The target is a toxin-antitoxin system protein from Mycobacteriales.

Target sequence: MAGRPHKGDRALIQTRPFDEVLHLVIGRQHAAGIKELSPYLADVLAIHVGREDLVAELGQRQSLPLDQDTDDLLAPYPGRRTLVQTRPHREVWTAVHERQKSAGVSSVSQYVADVLAMHVGREDLVVELGRKEGLPLAM

Starting minibinder sequence: SLEEERQELLDDIAEFKQNIILTKESLAEKKELLRLVENGEIDIKKHPRYRTLYINEDDVKSAIAESIKNIDWFYDELKDAKAELAEVEAEIAQ

All structures and effects on binding described here are computational predictions, not measurements.

## Candidate 1: Glu84→Asn

Glu84, in the binder's third helix, grazes target Met1 and Ala2. Once it becomes Asn, binding is expected to decrease relative to the starting design, which remains the parent. Asn84 makes no lasting contact. Such faint contacts explain little, though losing a negative charge near target Arg4 may matter.

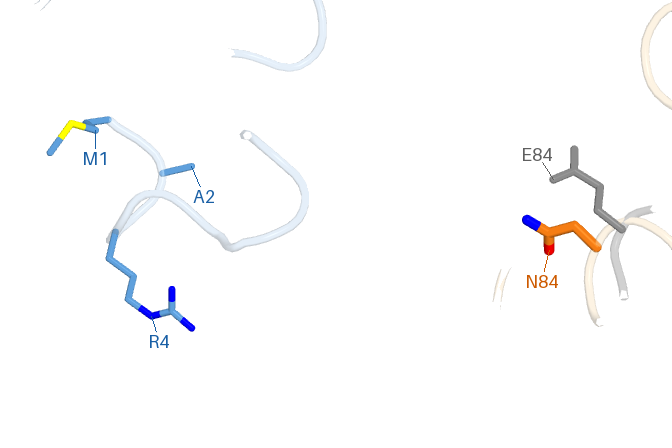
Glu84→Asn near target Met1, Ala2 and Arg4, with the old side chain gray, the new one orange and target residues blue. The close-ups each come from a single predicted structure, whose polar contacts are dashed; some don't hold up in repeat predictions, and the text doesn't count them.

## Candidate 2: Ser26→Asp and Thr52→Leu

Binder Ser26, in the first helix, rests against target Leu83, while Thr52, in the second, skims target His23, Ile26, Leu73 and Leu74. With both substitutions, predicted binding improves, and this candidate becomes the parent. Asp26 stays against Leu83, and Leu52 settles onto His23 and Leu73, although binder Arg49 leaves target Tyr77. Leucine plausibly suits this largely nonpolar patch, but neither substitution is tested alone.

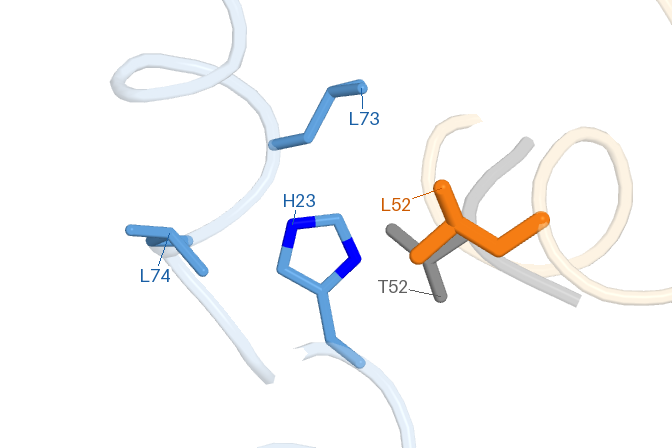
Thr52→Leu beside target His23, Leu73 and Leu74.

## Candidate 3: Asn70→Met

Asn70, in the binder's third helix, lies against target Leu12 and hydrogen-bonds to Arg87. After the substitution, the model shows a loss in affinity, so the parent stays. Met70 touches target Gln85 and Arg87, and the binder repositions, trading several hydrogen bonds and losing its contacts with target His97 and Trp93. Asparagine's amide probably helps fix the binder's position in a way methionine cannot.

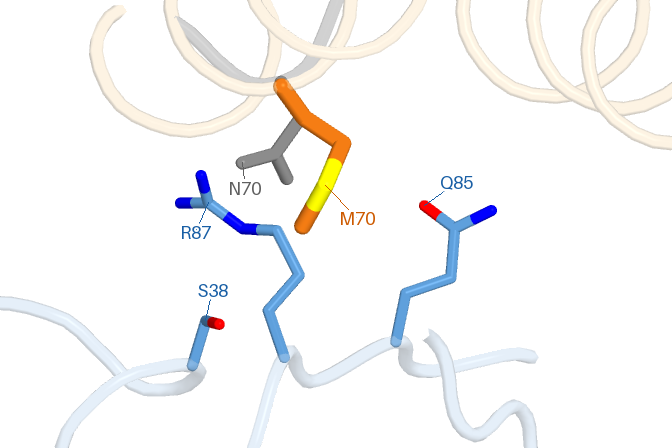
Asn70→Met near target Ser38, Gln85 and Arg87, with the old binder overlaid on the new pose.

## Candidate 4: Phe16→Arg and Pro48→Ala

Binder Phe16, in the first helix, sits against target Trp93; Pro48, in a loop, has no consistent contact. Under these substitutions, predicted binding is far worse, and both are dropped. Arg16 only brushes Trp93, and Ala48 makes no contact. The binder moves, and its Glu15 loses a hydrogen bond to target His97. Lost aromatic packing is a likely cause, though removing proline could also loosen the loop.

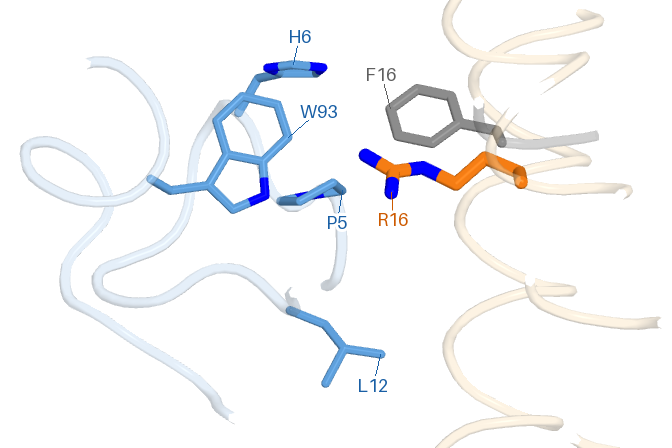
Phe16→Arg near target Pro5, His6, Leu12 and Trp93.

## Candidate 5: Glu8→Met and Asp26→Gly

In the binder's first helix, Glu8 grazes target Lys101 and Asp26 leans on target Leu83. Were the binder to take on both substitutions, the predicted result would be a large loss of binding, so the parent stands. Met8 and Gly26 touch those same partners only lightly. Glycine removes packing and tends to destabilize helices, while methionine removes a charge complementary to Lys101; either could contribute.

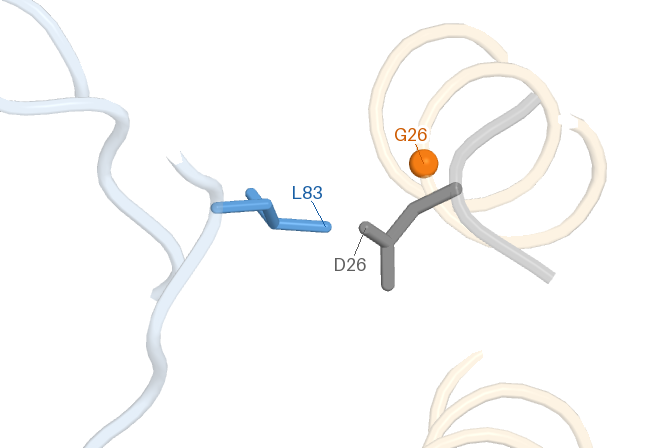
Asp26→Gly beside target Leu83.

## Candidate 6: Phe74→Trp

Phe74, in the binder's third helix, covers target Leu12 and Gln14. Tryptophan renders the binder less potent in the prediction and is not kept. Trp74 retains only Leu12. Binder Asn19 gains a hydrogen bond to Gln14, but binder Glu66 loses its salt bridge to target Arg87. The double ring may be too bulky here.

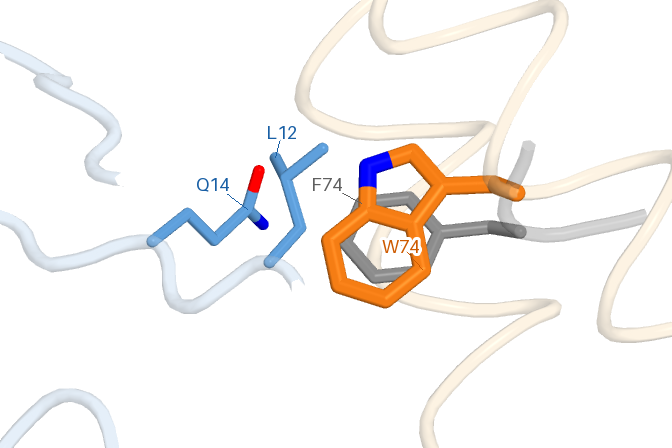
Phe74→Trp beside target Leu12 and Gln14.

## Candidate 7: Leu53→Ala

Leu53, in the binder's second helix, rests on target Thr82. Once it is shortened to Ala, binding is expected to decrease, and the parent keeps leucine. Ala53 makes no lasting contact, presumably because a methyl group cannot span the gap.

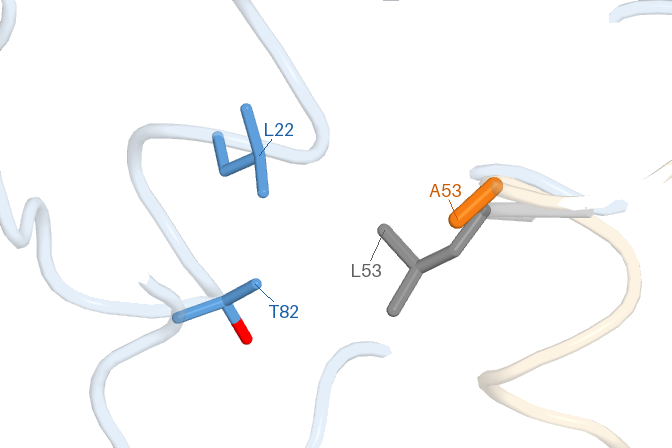
Leu53→Ala near target Leu22 and Thr82.

## Candidate 8: Glu77→Gln

Glu77, in the binder's third helix, forms salt bridges with target Lys7 and Arg90. With Gln, predicted binding weakens, and the substitution is discarded. Gln77 merely skims Arg90, and binder Phe16 leaves target Trp93. Since glutamine is similar in size, the negative charge is probably what counts.

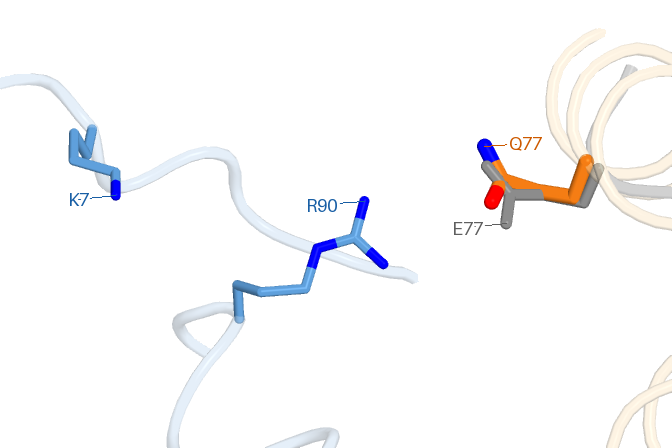
Glu77→Gln near target Lys7 and Arg90.

## Candidate 9: Thr23→Gln and Asp80→Ala

Binder Thr23, in the first helix, hydrogen-bonds to target Gln14; Asp80, in the third, has no stable partner in this parent. After both substitutions, predicted affinity is about level with the parent, which is retained. Gln23 preserves the hydrogen bond, Ala80 brushes target Arg4, and binder Asn19 also engages Gln14. Either polar side chain seems able to serve at position 23.

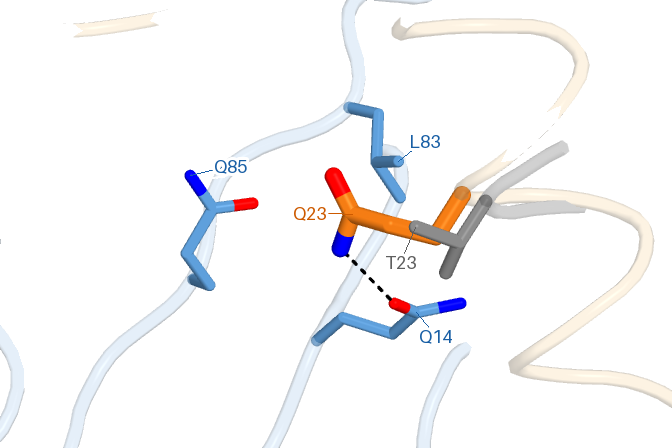
Thr23→Gln near target Gln14, Leu83 and Gln85.

## Candidate 10: Asp11→Leu

Asp11, in the binder's first helix, forms a salt bridge with target Lys101. Under this substitution, computed binding is much worse, and the parent is unchanged. Leu11 finds no partner, and binder Glu15 and Phe16 lose their holds on target His97 and Trp93. The salt bridge appears to anchor this stretch of helix.

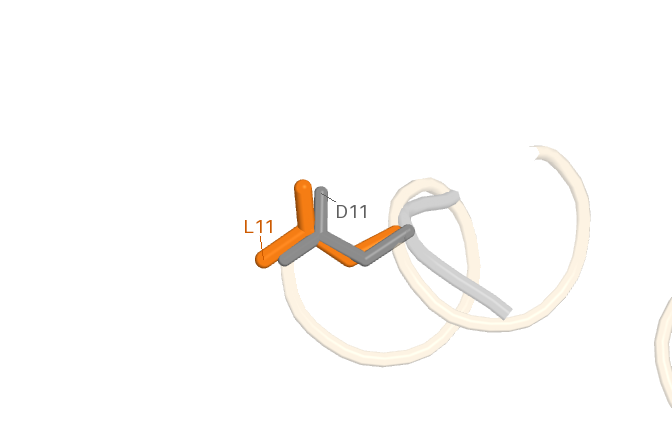
Asp11→Leu with the old binder overlaid on the new pose and no target residue close enough to draw.

## Candidate 11: Phe16→Leu and Lys69→Met

Binder Phe16 contacts target Trp93, while Lys69, in the third helix, lies near the like-charged target Arg87. Were both replaced, the result would be a predicted loss of binding, so neither substitution carries forward. Leu16 misses Trp93, and Met69 only grazes Arg87. The links from binder Glu15 to target His97 and from binder Glu66 to Arg87 disappear. Any relief of repulsion seems outweighed, perhaps by losing the aromatic ring.

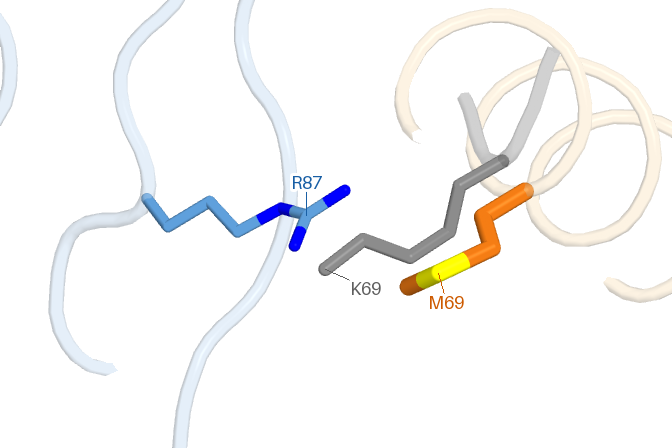
Lys69→Met beside target Arg87.

## Candidate 12: Phe74→Tyr

Binder Phe74 still lies across target Leu12 and Gln14. Tyrosine renders the binder more potent in the prediction, making this the new parent. Tyr74 keeps both contacts, and binder Asn19 hydrogen-bonds to Gln14. That bond also appears with tryptophan, so it cannot alone explain the gain. A single ring probably preserves the fit, while the hydroxyl may suit the partly polar surroundings.

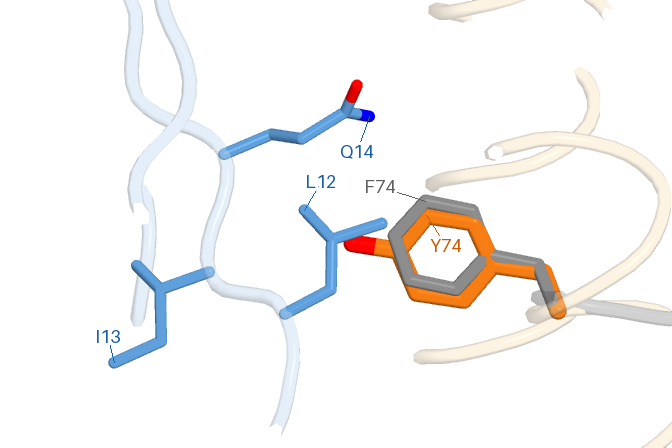
Phe74→Tyr beside target Leu12, Ile13 and Gln14.

## Candidate 13: Glu15→Asp and Asp80→Asn

Binder Glu15, in the first helix, lies against target His97 and hydrogen-bonds to it. In this parent, binder Asp80 forms a salt bridge with target Lys7. Once both are substituted, binding is expected to decrease, and the parent stays. Asp15 scarcely reaches His97, Asn80 loses contact, and binder Glu77 also releases Lys7. Shorter reach and lost charge are both plausible causes.

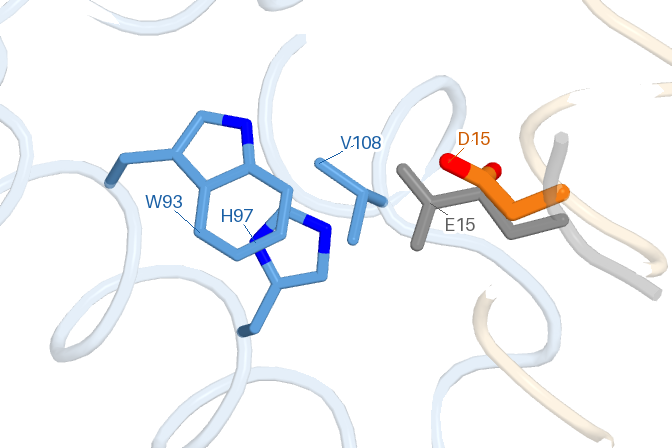
Glu15→Asp near target Trp93, His97 and Val108.

## Candidate 14: Leu22→Phe

Leu22, in the binder's first helix, lightly touches target Arg16 and Leu83. With Phe, predicted binding holds roughly steady, and the parent keeps leucine. The ring settles against Arg16, but this extra contact apparently adds little.

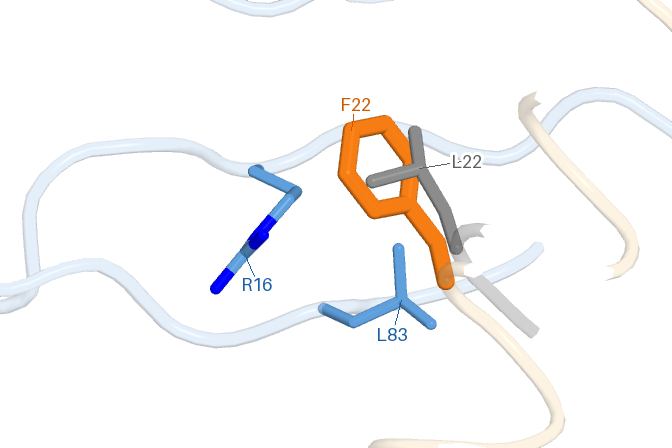
Leu22→Phe near target Arg16 and Leu83.

## Candidate 15: Glu15→Leu

Binder Glu15 both touches and hydrogen-bonds to target His97. After its replacement by Leu, the binder shows a large loss in predicted affinity, and the substitution is dropped. Leu15 just brushes His97. The binder shifts, bringing its Leu53 against target Leu22 but breaking the salt bridge from its Asp11 to target Lys101. Taken with the Asp15 variant, this suggests that the position needs both length and a polar tip.

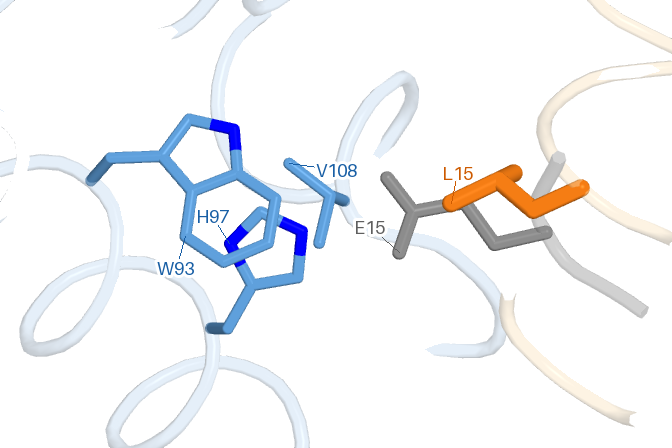
Glu15→Leu near target Trp93, His97 and Val108.

## Candidate 16: Leu53→Ile and Glu77→Arg

Binder Leu53 touches target Thr82, and binder Glu77 pairs with target Lys7 and Arg90. Under both substitutions, predicted binding is worse, so the parent remains. Ile53 keeps its contact, whereas Arg77 has none, and the binder also loses contacts with target Lys101 and Trp93. Placing a positive charge among basic residues is the likelier cause, consistent with the Gln77 result.

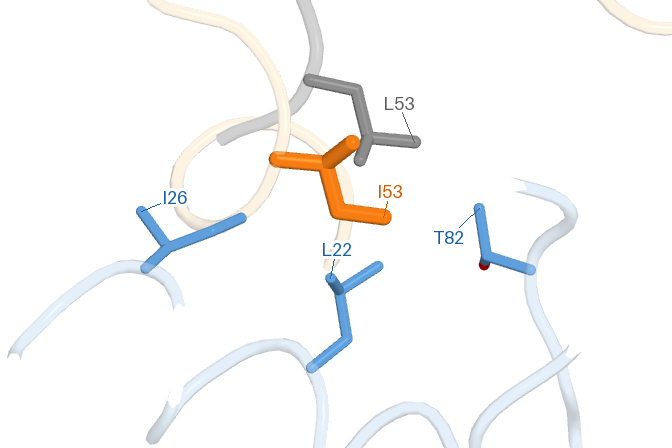
Leu53→Ile near target Leu22, Ile26 and Thr82.

## Candidate 17: Asp12→Phe

Asp12, in the binder's first helix, only skims target Lys101. Were it to become Phe, the result would be a predicted improvement in binding, and this candidate becomes the parent. Phe12 nestles against target Met1, Trp93 and His97, while binder Asp80 lies less closely against target Lys7. The ring likely buries nonpolar and aromatic surface that aspartate leaves unused.

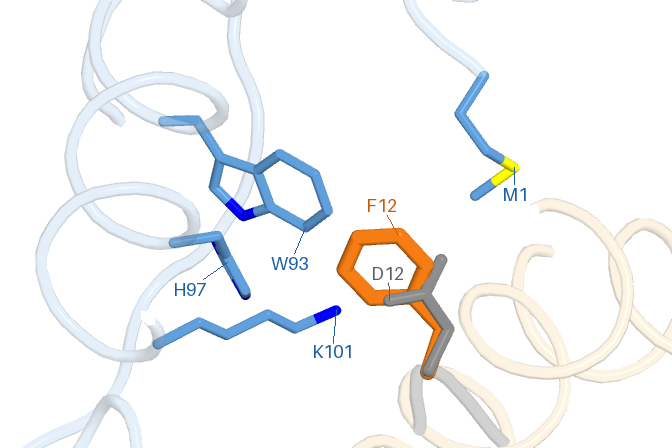
Asp12→Phe near target Met1, Trp93, His97 and Lys101.

## Candidate 18: Glu66→Arg

Glu66, in the binder's third helix, grazes target Arg87 in this parent. Arginine renders the binder less potent in the prediction and is not adopted. Arg66 makes no lasting contact, although binder Glu77 and Asp80 pick up target Arg4. Repulsion from Arg87 probably disfavors the new charge.

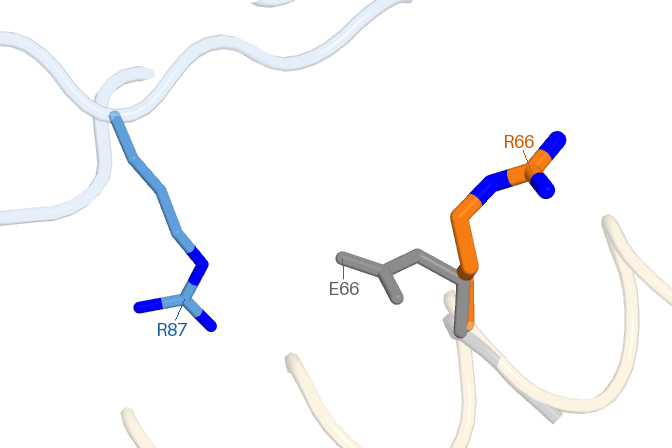
Glu66→Arg near target Arg87.

## The final design

Candidate 17 is the best overall, carrying Asp12→Phe, Ser26→Asp, Thr52→Leu and Phe74→Tyr. It is predicted to bind far better than the starting design, with a confidently modelled interface.

Final sequence: SLEEERQELLDFIAEFKQNIILTKEDLAEKKELLRLVENGEIDIKKHPRYRLLYINEDDVKSAIAESIKNIDWYYDELKDAKAELAEVEAEIAQ

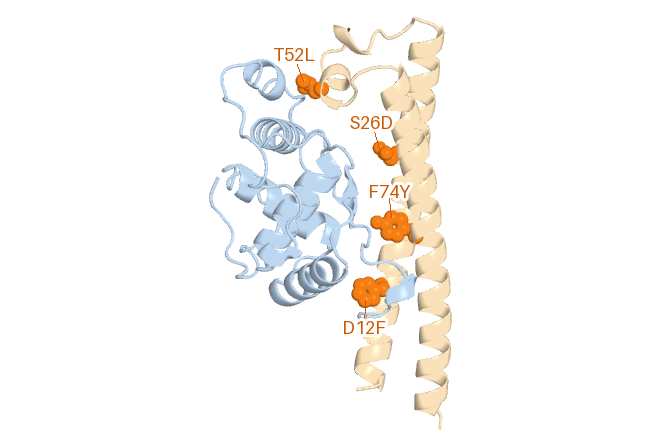
The final complex, with the target pale blue, the binder pale orange and side chains that differ from the start as orange spheres.

## What this target wants

On the binder's first helix, the predictions favor aromatic rings at 12 and 16 against target Trp93, supported by Asp11 for target Lys101 and the long, polar Glu15 for target His97. Polar side chains at binder positions 19 and 23 meet target Gln14.

On the second helix, they favor leucines at 52 and 53 against target His23 and Thr82. Binder Arg49 also forms a salt bridge with target Asp19, though it is never varied.

On the third helix, they favor Asn70 for target Arg87, Tyr74 across target Leu12 and Gln14, and Glu77 for target Lys7 and Arg90. The untested binder Trp73 covers target Ala11 and Leu12.

The predictions disfavor nonpolar replacements at binder positions 11, 15 and 70, alanine at 53, tryptophan at 74, and neutralizing or reversing the charges at 66, 77 or 84 in the ways tried. Glycine at 26 and nonaromatic residues at 16 also look risky, although those appear only in paired substitutions.